Interviewer: The target is the D-alanyl carrier protein of Lactobacillus acidophilus: MDTKQGVLDILNDLTGEDLSDQMDENIFDNGLMDSMASVQMLLSLQEKFDIDVPVSEFNREEWDTPNKIVAKVESLENE

The starting binder is an antibody Fv, numbered sequentially along each chain: VH: EVQLLESGGGLVQPGGSLRLSCAASGFIISDNTISWVRQAPGKGLEWVSAISDSGDSTYYADSVKGRFTISRDNSKNTLYLQMNSLRAEDTAVYYCAKFNFRKVGLDFWGQGTLVTVSS VL: DIQMTQSPSSLSASVGDRVTITCRASQSKISIYNWYQQKPGKAPKLLIYAASSLQSGVPSRFSGSGSGTDFTLTISSLQPEDFATYYCQQLALYSWTFGQGTKVEIK

A model of the two together, with the target as the first chain:
Amino acid sequence: MDTKQGVLDILNDLTGEDLSDQMDENIFDNGLMDSMASVQMLLSLQEKFDIDVPVSEFNREEWDTPNKIVAKVESLENE
Amino acid sequence: EVQLLESGGGLVQPGGSLRLSCAASGFIISDNTISWVRQAPGKGLEWVSAISDSGDSTYYADSVKGRFTISRDNSKNTLYLQMNSLRAEDTAVYYCAKFNFRKVGLDFWGQGTLVTVSS
Amino acid sequence: DIQMTQSPSSLSASVGDRVTITCRASQSKISIYNWYQQKPGKAPKLLIYAASSLQSGVPSRFSGSGSGTDFTLTISSLQPEDFATYYCQQLALYSWTFGQGTKVEIK
């Protein structure tokens, strides 16, 4: 599974936007994401990539651009 | 100390309108997702509406969509629910409740305000 | 669209009894499951979050478990203050569905 494309698919489903040309845009500051969408994102990432992403440990600043999300998922996949 | 205080309930005729308020203290309302949940007399809990922490994104249950509008006034730290075209089935105690992102649940609730829709 | 069915809808029990309440979701999804306690004339109170985690201040006699579509709230030794109505909740993206409630009454 291409991690970047898998993350983009989840984000596009949640936001209704194709973010492939916005990989460094802060998706919380621009209003595309909120706390509830973040919960669904984390659940979807855990299922898709078979990784452990506890909501209780979520730090918005670590996940606030598509590039950061991809990097975080890649890191968790290699544990 | 987190507190939520609902007000604005009362008796209203079918087809009428009413605006509920939820005054918050101990936290900043615009930094939090806040929800309205209602409970008809002798019945269970029903989620009604929420307003997100990332701006003015608003969400509604199908049963109230198009008739109810959630909003907030950040200068007063207060949440509102504008209820139009009221029906008998909207009769309920209306609670506002704070979403806790870390626990993924409604961890603080107000005491509720009663809305009765009756001719 | 998820529906939550609680069982039983009511029960009578004595102080000291072990009480088990179940909740079944209509669909098997990765979701968050919560339990709430409500006493007459009071607002609901979060009891269990994420299926098994206790909210701060909740006594250890309460426990939650389950996965898939079947979730359980257990009170290991019922106390007088535990007579209340209990609600399960499944939370998915802006689909906040409560069960119909289980009333626990003194026998």

Where do they meet?

Designer: On a mostly helical surface. VH CDR-H2 faces the target's polar D34, S35 and R60, while VH CDR-H3 and the VL loops cover its hydrophobic M36, V39, L43 and V55. All structures and binding effects here are computed predictions, not experimental measurements.

Interviewer: What happens with VH I28T, VL I32V and VL Y94R together?

Designer: Of the original residues, only VL I32 has a steady partner, target L43. Predicted binding is unchanged. Valine still reaches L43, VH T28 makes no lasting contact, and VL R94 only grazes target D13 and L14.

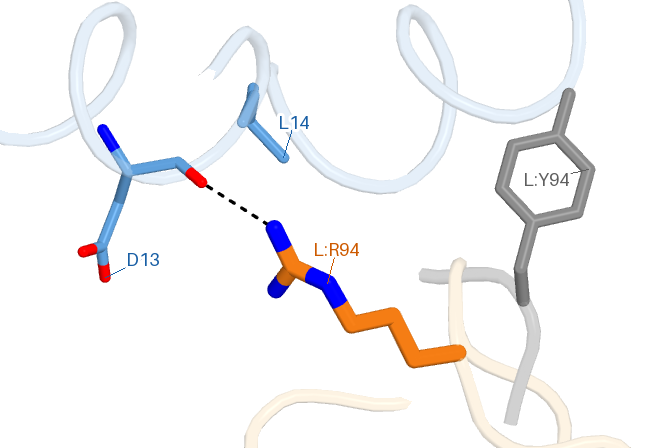
VL Y94R near target D13 and L14, with the old side chain overlaid in gray, the new in orange and target residues in blue. In every panel, a dashed line is a polar contact in that particular model; the text follows the consensus of the predictions, so the two can differ.

Interviewer: And VH R102K?

Designer: The arginine hydrogen-bonds to the backbone of target F58. The modelled interaction stays about as strong. Lysine loses that bond and merely brushes target S56, suggesting the bond is dispensable.

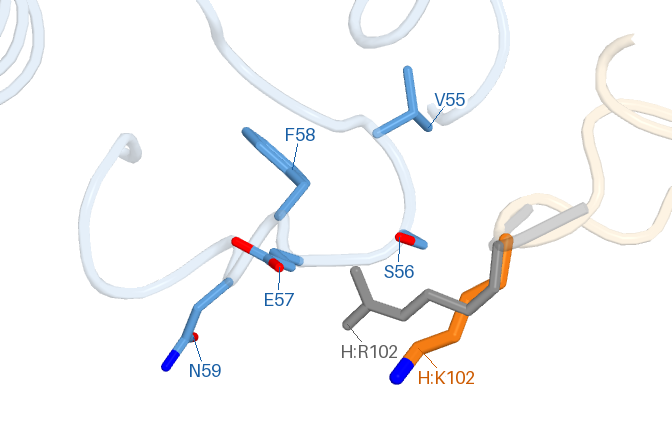
VH R102K beside target V55 through N59.

Interviewer: What about VL S31Y?

Designer: The serine lies just within reach of target L43. Predicted binding holds level. Tyrosine finds no steady partner, so its ring apparently goes unused.

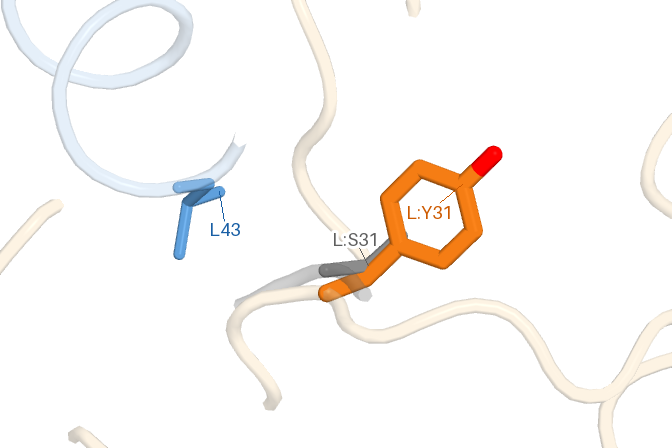
VL S31Y with target L43.

Interviewer: Suppose VH T33P, VL A92I and VL Y94R are combined?

Designer: VH T33 skims target S35, VL A92 skims Q40, and VL Y94 has no stable contact. This variant is predicted to destabilize the complex. No reliable pose emerges, so contacts cannot explain why. Proline or the bulkier isoleucine might distort a loop, but neither is tested alone.

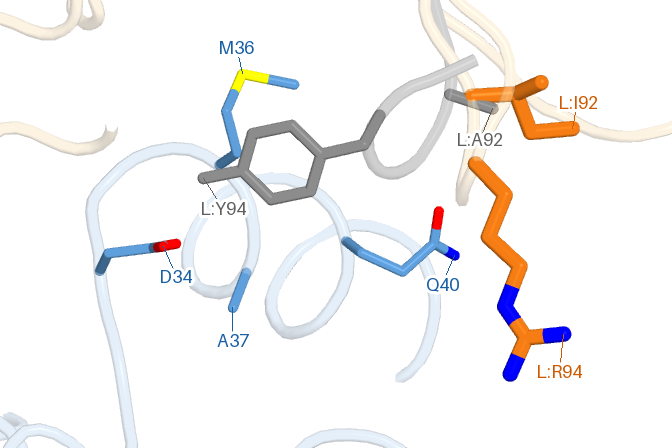
VL Y94R and A92I overlaid on the earlier pose, with target D34, M36, A37 and Q40.

Interviewer: How does VL S31G fare?

Designer: It removes the serine side chain bordering target L43, with no real effect on predicted binding. Glycine remains marginal there, and VH S54 loses its hydrogen bond to the target's M33 backbone.

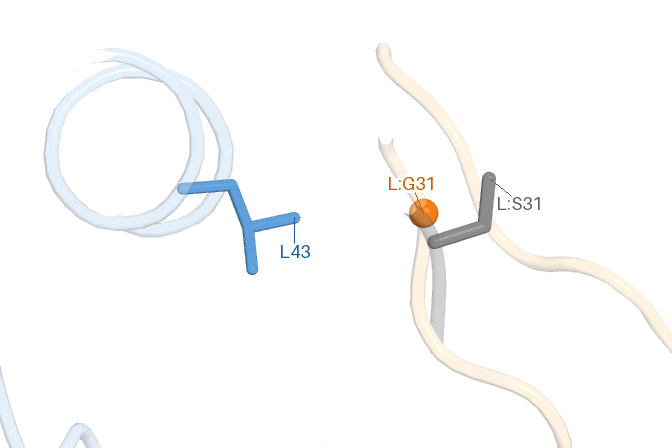
VL S31G with target L43.

Interviewer: What of VH D53S with VL Y94R?

Designer: VH D53 hydrogen-bonds to the backbone and side chain of target S35 and forms a salt bridge with R60; VL Y94 has no steady partner. The modelled interaction gets far weaker, with no trustworthy pose. Since Y94R is tolerated in an earlier combination, losing the carboxylate is the likelier cause, though that is not isolated.

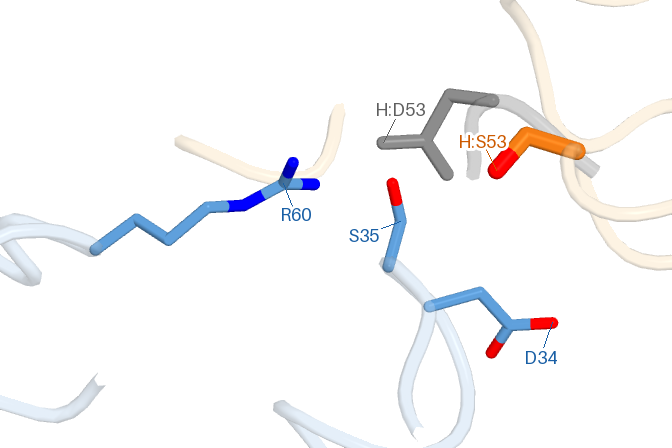
VH D53S with target D34, S35 and R60.

Interviewer: And VH D53E, still on the starting design?

Designer: It replaces the same aspartate holding target S35 and R60. Predicted binding is improved, and this becomes the incumbent. Glutamate keeps the hydrogen bonds and salt bridge and also rests against target D34, although the VH S54 bond to M33 goes. The longer side chain probably places the charge more comfortably.

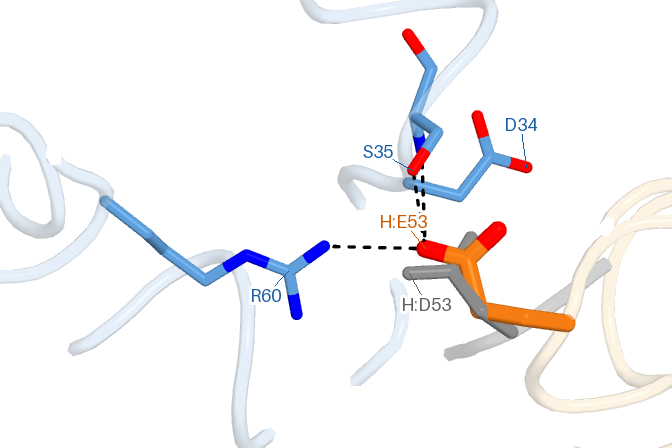
VH D53E with target D34, S35 and R60.

Interviewer: What do VL L91F and L93N do on that background?

Designer: In the incumbent, L91 hardly reaches target L43, while L93 lies against Q40 and S44. The pair is predicted to stabilize the complex and is carried forward. VL F91 spans target M36, V39 and L43, VL N93 makes a backbone hydrogen bond to Q40, and VL Y94 settles against M36 and A37. The phenyl ring plausibly fills a hydrophobic gap, but the mutations cannot be credited separately.

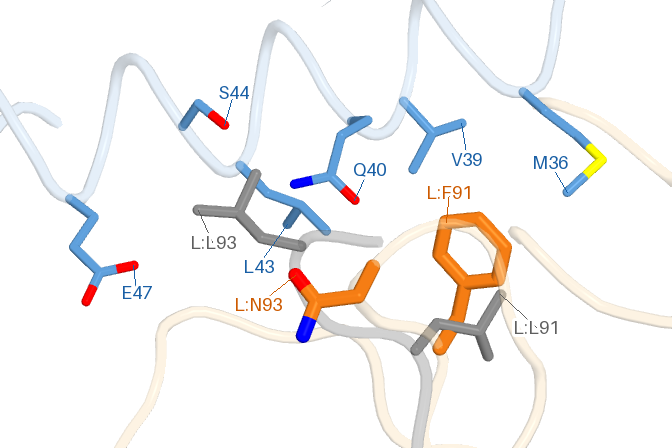
VL L91F and L93N with target M36, V39, Q40, L43 and S44.

Interviewer: Then VL Y94I?

Designer: The tyrosine now contacts target L14, M36, A37 and Q40, with a backbone hydrogen bond to Q40. The modelled interaction gets stronger, giving a new incumbent. Isoleucine retains all but the L14 contact, while VH Y59 gains packing against target D34 and VH F99 against M36. A compact hydrophobe may let neighbouring loops sit closer.

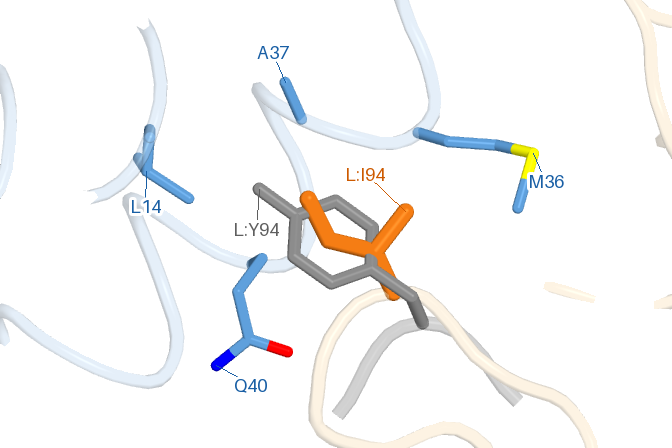
VL Y94I with target L14, M36, A37 and Q40.

Interviewer: How about VH V104W with VL W96L?

Designer: The valine touches target V39 and V55, and the tryptophan covers M36. Predicted binding is reduced, so the incumbent stays. VH W104 additionally reaches target L42 and L43, but VL L96 lets go of M36. Target D34 also loses its hydrogen bond with VH S57 and ends up near the like-charged VH E53. Either mutation could be shifting the fit.

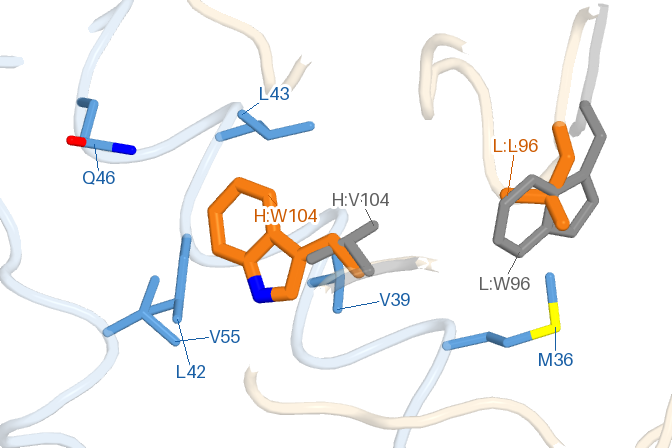
VH V104W and VL W96L with target M36, V39, L42, L43 and V55.

Interviewer: And VL I30T with VL N93D?

Designer: I30 leans on target Q46 and E47, and N93 has its backbone bond to Q40. Predicted binding is essentially unchanged. Threonine meets target L43 and hydrogen-bonds to E47, perhaps only repaying the cost of displacing water. Aspartate preserves the backbone bond.

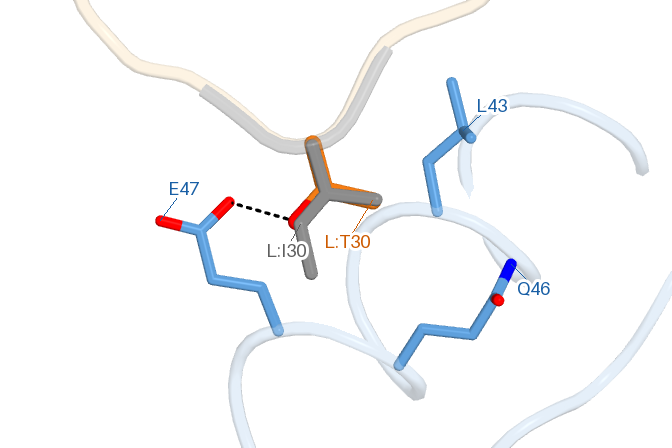
VL I30T with target L43, Q46 and E47.

Interviewer: What does VL I30P do?

Designer: It replaces that isoleucine beside target Q46 and E47, and the modelled complex is about as stable. Proline sits against target L43 and E47, so this position seems permissive.

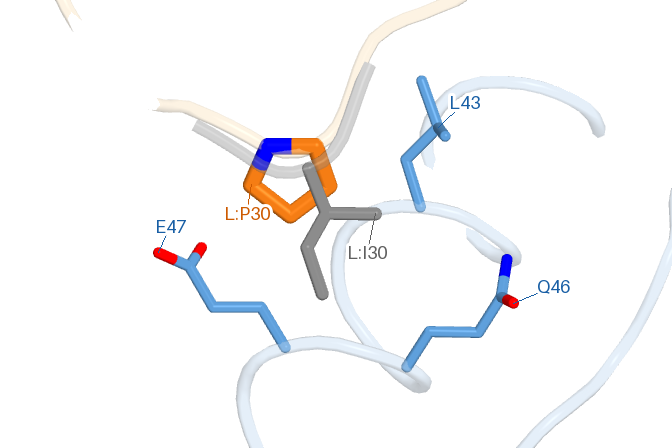
VL I30P with target L43, Q46 and E47.

Interviewer: What about VH R102F?

Designer: Here the arginine bonds to the backbones of target V55 and F58 and touches S56. Predicted binding stays level. Phenylalanine keeps only the S56 contact, again implying that those bonds add little.

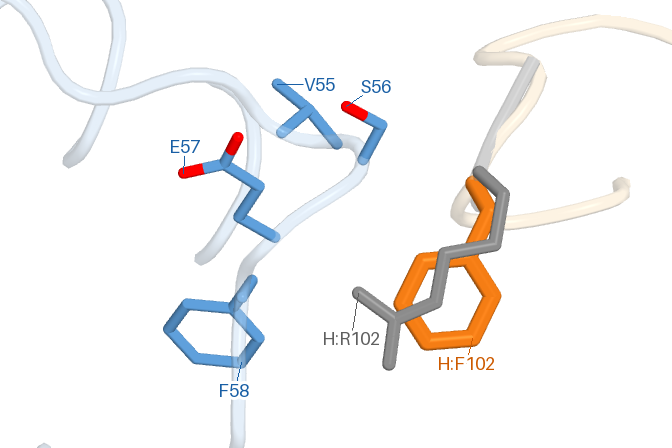
VH R102F beside target V55 through F58.

Interviewer: And VH S30I?

Designer: The serine has no consistent target contact. The modelled interaction is neither stronger nor weaker. Isoleucine makes none either, presumably being too distant.

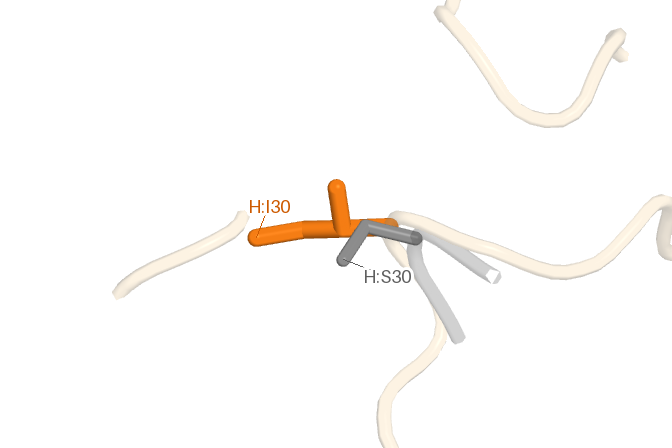
VH S30I, with no target residue close enough to draw.

Interviewer: What comes of VH S57N, VL S31G and VL W96F together?

Designer: VH S57 hydrogen-bonds to target D34, VL S31 grazes L43, and VL W96 covers M36. The combination is predicted to stabilize the complex and becomes the incumbent. Asparagine keeps the D34 bond and adds one to the backbone of target G31, which VH D56 now also touches. Phenylalanine still covers M36, and glycine stays peripheral. Since S31G alone is neutral on the starting design, the added bond or smaller ring is the likelier explanation.

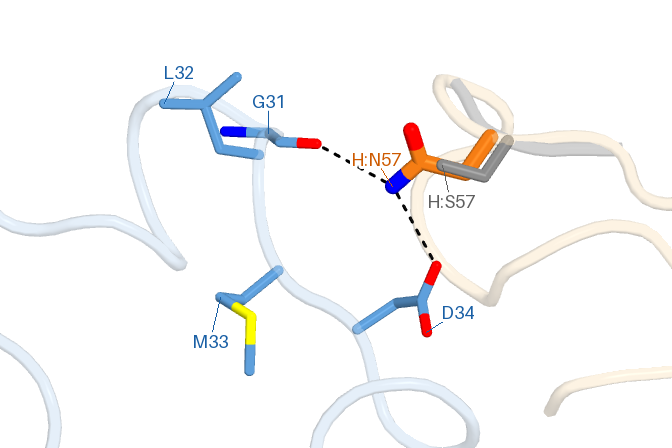
VH S57N with target G31, L32, M33 and D34.

Interviewer: How does VL I30P behave on this background?

Designer: The isoleucine now lies against target L43 and E47. Predicted binding is unchanged, and the incumbent stands. Proline keeps both contacts, while VL I94 loses one it has gained with target L14.

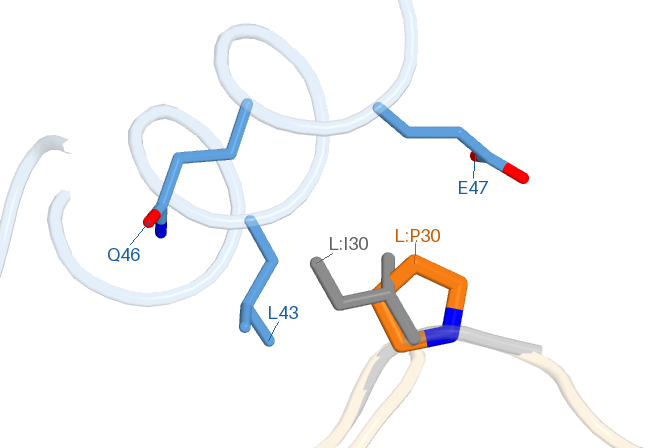
VL I30P beside target L43, Q46 and E47.

Interviewer: Which design comes out best overall?

Designer: The one carrying VH D53E and S57N with VL S31G, L91F, L93N, Y94I and W96F. Its predicted binding is far better than the starting design's, and its interface is confidently modelled: VH: EVQLLESGGGLVQPGGSLRLSCAASGFIISDNTISWVRQAPGKGLEWVSAISESGDNTYYADSVKGRFTISRDNSKNTLYLQMNSLRAEDTAVYYCAKFNFRKVGLDFWGQGTLVTVSS VL: DIQMTQSPSSLSASVGDRVTITCRASQSKIGIYNWYQQKPGKAPKLLIYAASSLQSGVPSRFSGSGSGTDFTLTISSLQPEDFATYYCQQFANISFTFGQGTKVEIK

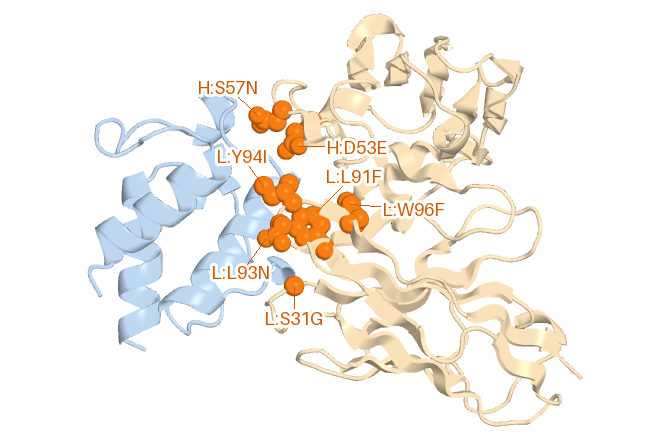
The final complex, with the target pale blue, the binder pale orange and mutated side chains as orange spheres.

Interviewer: So what does this target want from a binder?

Designer: The predictions favor a polar anchor beside a well-fitted hydrophobic patch. The anchor is an acid at VH 53, preferably glutamate, engaging target S35 and R60. Hydrogen-bonding side chains at VH 57 and 59 support it at target D34.

For the patch around target M36, V39, L43 and V55, they favor aromatic rings at VL 91 and 96 and a compact hydrophobe at VL 94, though only the last is tested alone. VH V104 and the unvaried VH F99 and F101 complete the cover, while the backbone of VL 93 and 94 holds target Q40.

The mutations tried at VH 30 and 102 and VL 30 and 31 show little effect of their own. The predictions argue against removing the VH 53 acid, combining VH T33P with VL A92I and Y94R, or enlarging VH 104 while stripping the ring from VL 96.